Substitutions in a minibinder designed against very short patch repair endonuclease

Target, very short patch repair endonuclease: MKKKKPLTRSQNMARIKSKNTKPEIYIRKLLYKMGYRYRVNYSRLPGTPDIFILKYNTAIFVNGCFWHRHENCKIATFPKTHAEYWEKKFRRNVERDIKVREKLFEMDISVITIWECEINKMQRNEEYKEKYLKILKDRIERVFNYEEEDISVQMEIAEESMQ

Starting binder, 90 residues: NALEQAKSYYSRRMAKMSAKRMFRYIEQYMIDLNEIFGNNKEIQKKFEEQRKLAFEARNDKEKLKELFEEYLKLAYENSPGARELFKLAK

Predicted complex (target, then binder):
């Protein structure tokens, strides 16, 4: 009854690291339709990004809200039983996520996180989806749009990010 | 004090950066913090203000540091997740 259940870390990590989840597939299809080409589950980078768009040097993580502790999110509930175990588990996940982002920054790789709850909302609200995808495209391609008078600055930042 | 610990940690991280690299670090890290700890309406409004101010100061390392510390304080005051994160910044 035991070691697999109570704290076989490799079994838990395999469940957490399940690849090709439904949210991941949804996002990959959208990116492909938008014209992006990418690698999936790219283990050559810290954190093994779910999606890596080489052309824009951009790593995308599709995060489950429960495991990655999305703040103010109904999906990110806290289990009542075994609270000490779950607290340590969640803390380690958050610490790992932060460390991965720092390492990727040092490699000049941009990081984008797409949350499970955002994906759920995109699936049920087309207007939200269209606005989300426009913002996502701008982030991948590093376009800022604060004001129209800032267009030359937006191009400067985009050129800098592509180097 | 977790806020002061985070300020010291990020100051050390930025100490050797050029102003250009520091601006990128601050901007992307502000985005990453929001994504990690969820959305707060007050913080989102401040995001746009701070990003514009940071962009305007992109060649001024001391001003960029001040702006980032103001952001860290805002996150600390308004986000339980940020408070827990700052305890880890060592």
């Amino acid at each position: 009854m035991k070691k697999k259940k109570p704290l076989t870390r490799s079994q838990n990590m395999a469940r957490i690291k399940s690849k090709n989840t439904k949210p991941e597939i949804y996002i990959r299809k959208l990116l492909y339709k938008m014209g992006y080409r990418y690698r999936v589950n790219y283990s050559r980078l810290p954190g093994t990004p779910d999606i890596f768009i080489l052309k824009y040097n951009t790593a995308i993580f599709v995060n489950g809200c429960f495991w990655h502790r999305h703040e103010n999110c109904k999906i990110a509930t806290f289990p009542k039983t075994h609270a000490e175990y779950w607290e340590k588990k969640f803390r380690r996940n958050v610490e790992r996520d932060i460390k991965v982002r720092e390492k990727l920054f040092e490699m000049d790789i941009s990081v984008i996180t797409i949350w499970e709850c955002e994906i759920n909302k995109m699936q049920r609200n087309e207007e939200y989806k269209e606005k989300y995808l426009k913002i996502l495209k701008d982030r991948i391609e590093r376009v800022f749009n604060y004001e129209e008078e800032d267009i030359s600055v937006q191009m400067e930042i985009a050129e800098e990010s592509m180097q | 004090n977790a806020l002061e610990q985070a300020k010291s940690y990020y100051s050390r991280r930025m100490a050797k950066m050029s102003a250009k690299r520091m601006f990128r670090y601050i901007e992307q890290y502000m985005i990453d913090l929001n994504e990690i700890f969820g959305n707060n309406k007050e913080i989102q409004k401040k995001f746009e203000e701070q990003r514009k101010l940071a962009f305007e100061a992109r060649n001024d390392k001391e001003k960029l540091k001040e702006l980032f510390e103001e952001y860290l304080k805002l996150a600390y005051e308004n986000s339980p997740g940020a408070r827990e994160l700052f305890k880890l910044a060592k």

The site was a largely helical surface of the target, with a strand and loops alongside, and binder helix 2 supplied most of the starting contacts. On that helix, R21 and R24 formed salt bridges with target D108, R21 and Y25 lay against target F105, and Y25 hydrogen-bonded to target E102. Further along, D32 paired with target R101, and E35 with target R101 and R139. Outside helix 2, binder R13 paired with target E102 and E106, S79 hydrogen-bonded to target E71, and L85 and L88 rested on target I98 and E95, respectively.

All structures and binding effects were computed, and none was measured. Each mutant was compared with the reference, meaning the best design up to that point, initially the starting binder.

P80K left the design an about equally good binder in the prediction. Both proline and lysine at this helix 5 position only grazed target E71, so the added positive charge formed no salt bridge. The binder shifted on the target, and the substitution was not kept.

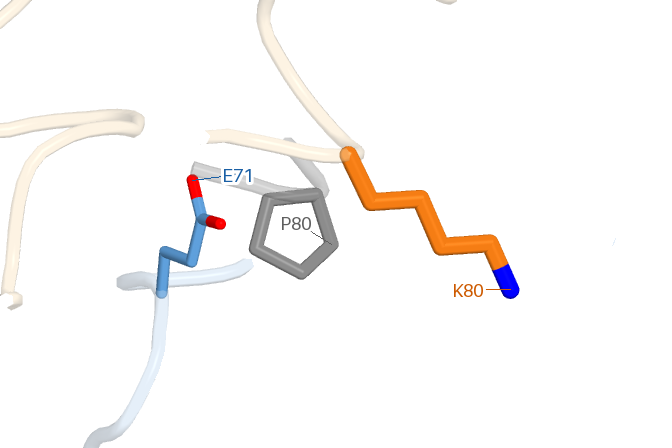
Binder P80K near target E71, with the old side chain in gray, the new one in orange and the target residue in blue. Dashes in these pictures mark polar contacts in a single prediction; the description keeps to bonds found in a majority of the models.

Relative to the reference, A82M seemed to leave modelled complex formation largely unaffected. The helix 5 alanine had brushed target E71, whereas the longer methionine found no lasting partner. In the shifted pose, binder M17 reached target F105, but D32 no longer lay against target R101. Alanine was retained.

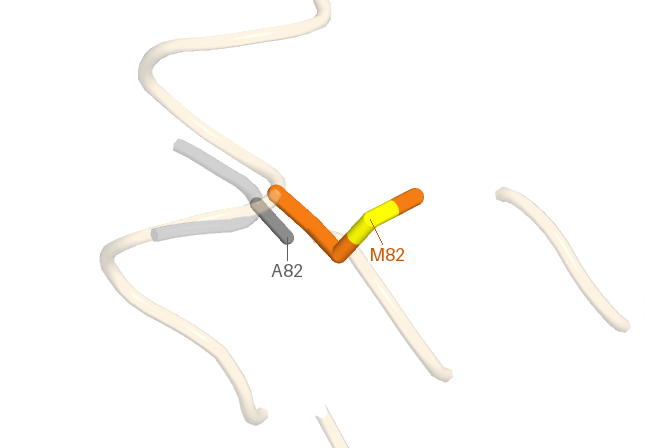
Binder A82M, with no target residue near enough to be drawn.

The R21I substitution reduced predicted affinity for the target. Arginine had made a salt bridge with target D108, a hydrogen bond to the backbone of target F105 and a packing contact with that same residue. The mutant could not be placed reliably and was dropped. Isoleucine can make neither polar interaction with its side chain, which probably accounted for the loss.

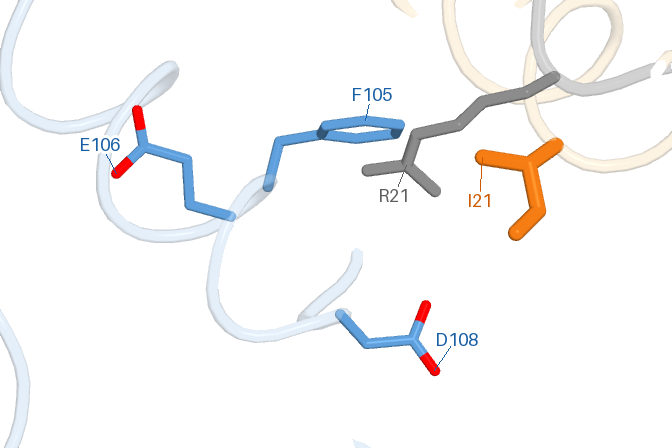
Binder R21I with target F105, E106 and D108.

F55L amounted to a non-event for computed binding. The helix 3 phenylalanine had no stable contact, while leucine settled against target Y146 as the pose moved. That small hydrophobic contact apparently added little, and the reference stood.

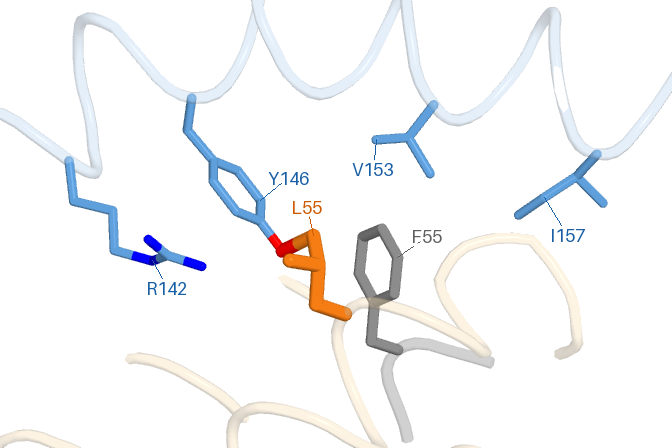
Binder F55L with target R142, Y146, V153 and I157.

For F55W, the predicted effect on binding was negligible. The larger ring lay against both F144 and Y146 of the target, and the binder again shifted. Covering more of this aromatic patch did not yield an advantage either, so phenylalanine stayed.

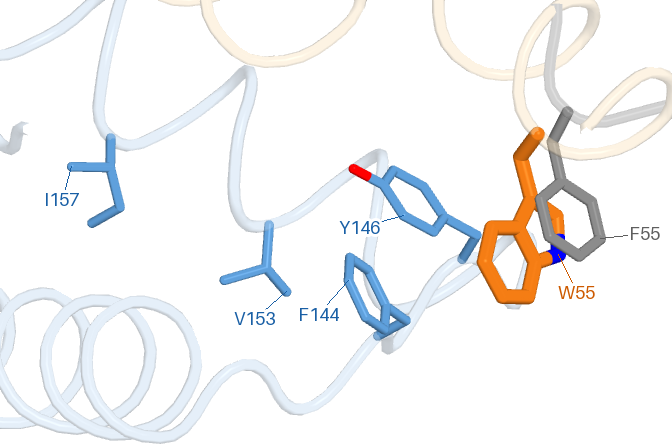
Binder F55W with target F144, Y146, V153 and I157.

Against the reference, the E27L mutant roughly tied on predicted affinity. On helix 2, a glancing contact with target Y146 gave way to an equally slight one with target F144 in an altered pose. Neither side chain appeared engaged enough to matter, and the mutant was set aside.

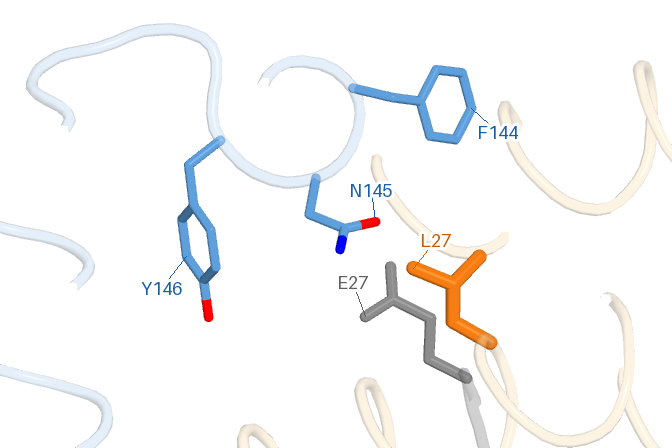
Binder E27L with target F144, N145 and Y146.

K52F+R58H left the design a weaker predicted binder. Binder K52 in helix 3 had no persistent contact, and R58 in the following loop only skimmed target E156. The mutant gave no dependable pose and was discarded. These sparse contacts did not explain the loss, which could not be assigned to either substitution.

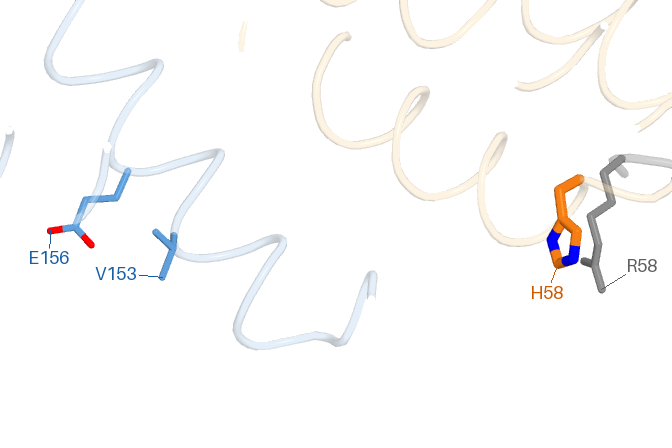
Binder R58H with target V153 and E156.

Compared with the reference, F37E appeared to make little difference to modelled complex formation. The helix 2 phenylalanine had lightly touched target E71, and glutamate made only marginal contact with target E71, N72 and K121. The pose changed without yielding a salt bridge to that lysine, and the substitution was not adopted.

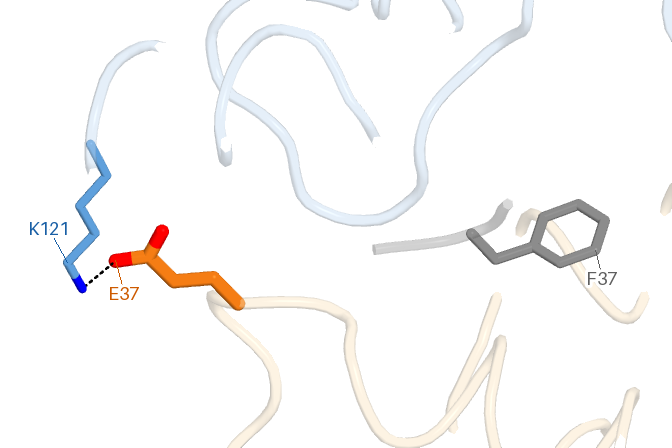
Binder F37E near target K121, with the old binder overlaid on the new pose.

The K20M substitution was essentially neutral with respect to predicted affinity. Neither side chain at this helix 2 position held a target contact. As the binder moved, its F23 and F55 met target F144, while D32 lost its packing against target R101, changes that may have offset one another. Lysine was retained.

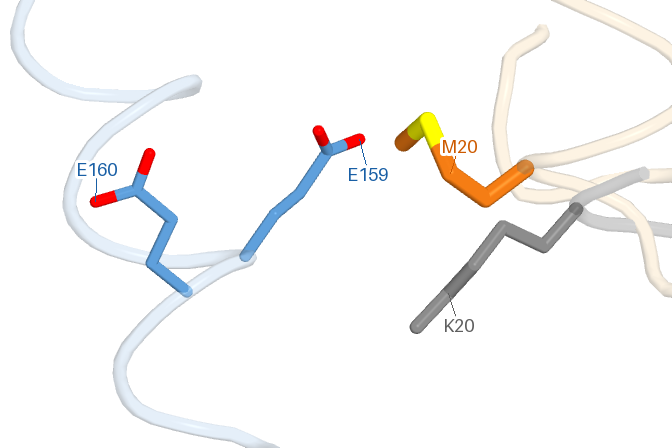
Binder K20M with target E159 and E160.

E48P+F55I came out as neither a gain nor a loss for computed binding. Binder position 48 lacked a stable contact before and after, and I55 only brushed target Y146. Proline tends to disrupt helices, yet the pair showed no net cost in helix 3. The pose shifted, bringing binder I36 against target W115, and neither substitution was kept.

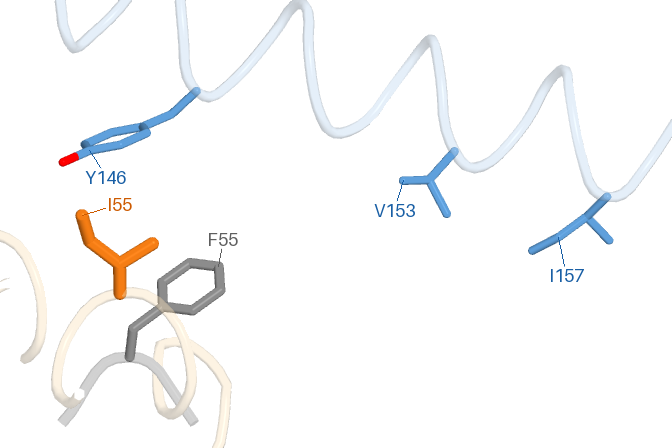
Binder F55I with target Y146, V153 and I157.

For I36R, the predicted effect on binding was favorable. The helix 2 isoleucine had scarcely reached target H70 and E71. Arginine formed a salt bridge with target D97, hydrogen-bonded to the backbone of target H68 and lay against target W115, while its own backbone bonded to that of target E71. In the adjusted pose, binder E35 and N39 also gained hydrogen bonds to this target loop. Arginine probably suited the site because its long stem could cover the tryptophan while its charged tip reached an acid and a backbone carbonyl. This mutant became the reference.

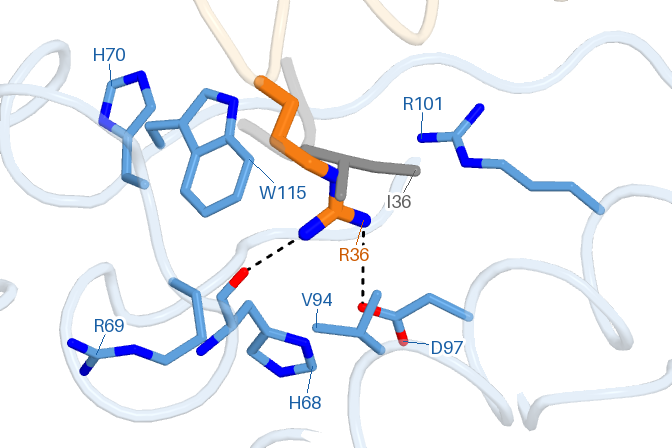
Binder I36R with target H68, R69, H70, V94, D97, R101 and W115.

Against the new reference, the R13K+R36T mutant lost on predicted affinity. On helix 1, lysine kept the salt bridge with target E106 but not the one with E102. Threonine at position 36 preserved the backbone bond with target E71 and the contact with W115, but gave up target D97 and H68. Either shortened side chain could have contributed, and both arginines were retained.

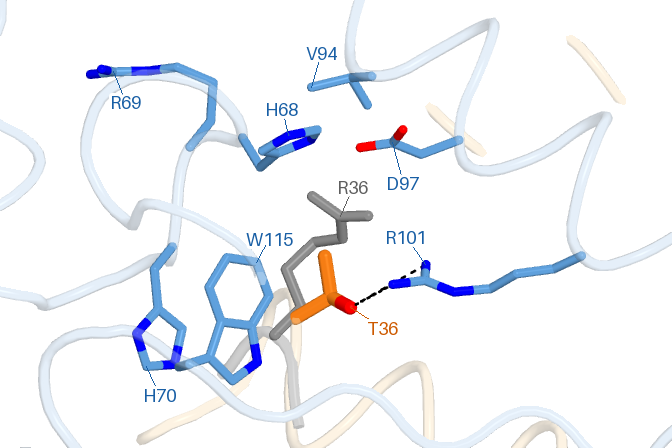
Binder R36T with target residues including H68, H70, D97 and W115.

L88I left the design about as good a binder as before in the model. On helix 5, isoleucine maintained leucine's contact with target E95 and added target R91, while binder E35 lost its hydrogen bonds and packing with target T113. The changes may have cancelled, and leucine stayed.

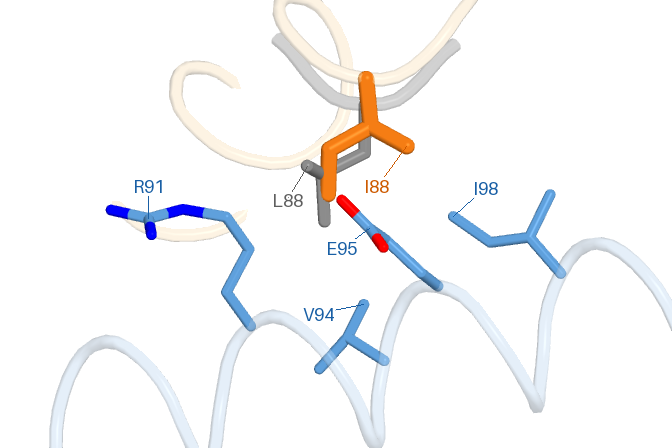
Binder L88I with target R91, V94, E95 and I98.

Relative to the reference, R36N seemed to disfavor modelled complex formation. Arginine's salt bridge, hydrogen bonds and packing gave way to faint contacts with target E71, R101, T113 and W115. The binder shifted, and its E35 loosened from target H70 and T113. Made alone, this substitution suggested that a short, neutral polar group could not replace arginine's reach and charge. It was not kept.

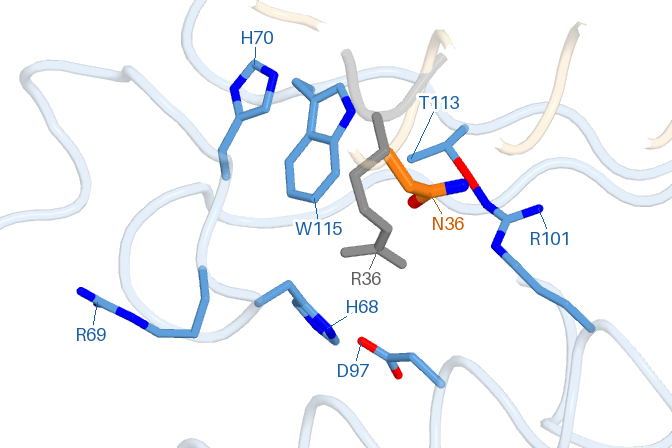
Binder R36N with target H68, R69, H70, D97, R101, T113 and W115.

The F23L+R36N pair reduced predicted affinity for the target. On helix 2, leucine lost the slight contact that F23 had made with target Y146. Asparagine this time rested against target W115, but again lacked the bonds to target D97 and H68. Since R36N had been unfavorable alone, it was the likelier cause, and the reference was unchanged.

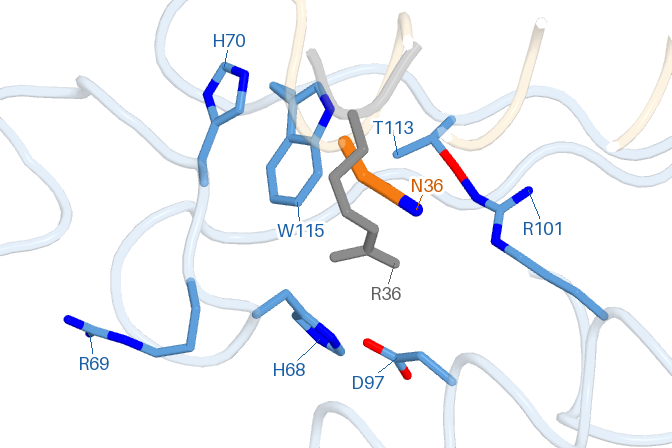
Binder R36N in the double mutant, with target residues including H68, D97, T113 and W115.

E35Q represented a gain for computed binding. Glutamine gave up the salt bridges with target R101 and R139, but preserved the hydrogen bonds to target H70 and the T113 backbone. It now lay against target W115 in place of a backbone bond to it, and hydrogen-bonded to target E118. Elsewhere, binder N39 let go of target E71 and N72. An amide can donate a hydrogen bond to an acid that glutamate would repel, and is less costly to bury, which may have outweighed the lost charge pairs. E35Q was carried forward with I36R.

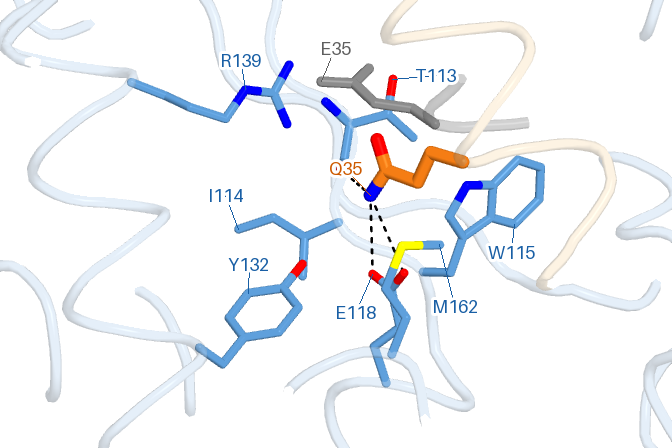
Binder E35Q with target residues including T113, W115, E118 and R139.

For L85Y, the expected effect on binding was favorable. Leucine on helix 5 had rested on target I98, whereas tyrosine spanned both V94 and I98, one turn apart on a target helix. The broader ring probably covered this hydrophobic patch more fully. L85Y joined the reference.

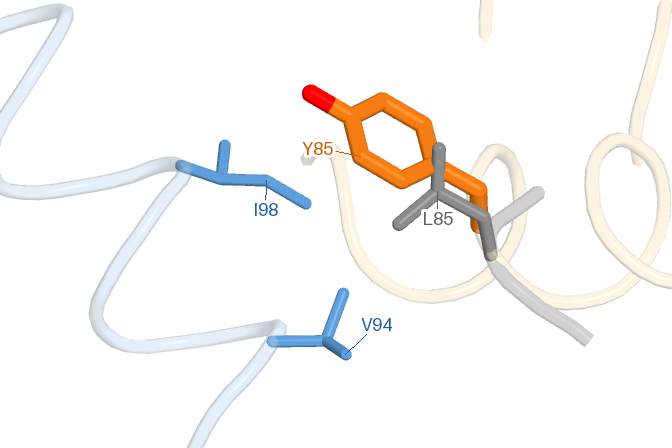
Binder L85Y with target V94 and I98.

Against that reference, the Y29R+N40S mutant won on predicted affinity. The helix 2 tyrosine had lain against target R101 and E102 and hydrogen-bonded to the latter, and arginine replaced these contacts with a salt bridge to E102. Binder loop position 40 had no stable target contact with either side chain. The new charge pair was a plausible explanation, but neither substitution was tested alone. Both were kept.

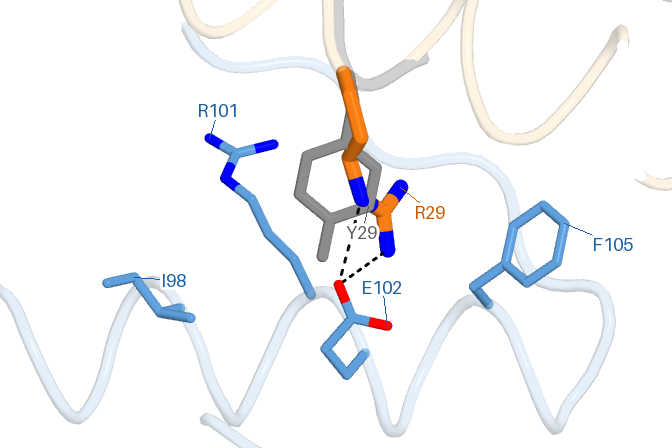
Binder Y29R with target I98, R101, E102 and F105.

The best design overall carried Y29R+E35Q+I36R+N40S+L85Y. It was predicted to bind far better than the starting binder, and its interface was modelled with confidence.

Final binder: NALEQAKSYYSRRMAKMSAKRMFRYIEQRMIDLNQRFGNSKEIQKKFEEQRKLAFEARNDKEKLKELFEEYLKLAYENSPGAREYFKLAK

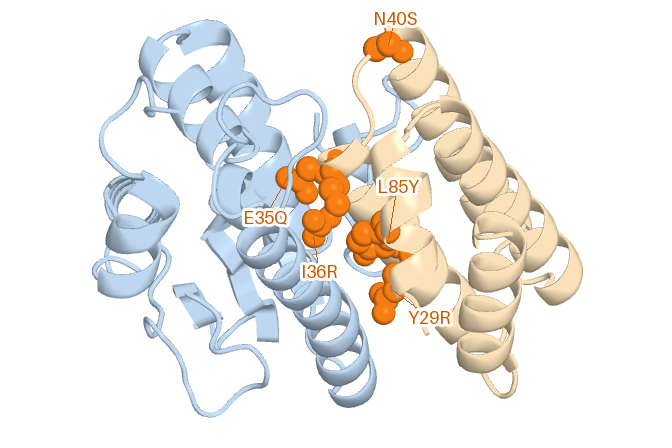
The final complex, with the target in pale blue, the binder in pale orange and side chains that differ from the start as orange spheres.

Taken together, the predictions favored a binder whose helix 2 matched the target's acidic residues with long, positively charged side chains. The evidence was clearest for arginine at position 36, which reached target D97, H68 and W115, and at position 21, which engaged target D108 and F105. Arginine at position 29, opposite target E102, fitted the pattern, although it was assessed only alongside N40S. Position 35 did better with a neutral amide than an acid beside target E118, and position 85 with tyrosine than leucine over target V94 and I98. Binder R24, Y25 and D32 supplied further contacts but were never varied, while position 88 accepted leucine or isoleucine.

The predictions argued against shorter, uncharged residues at binder positions 21 and 36, and against the K52F+R58H pair. They offered little reward for the hydrophobic replacements at binder positions 27 and 55 near target F144 and Y146, or for the substitutions tried at the loosely engaged positions 20, 37, 80 and 82.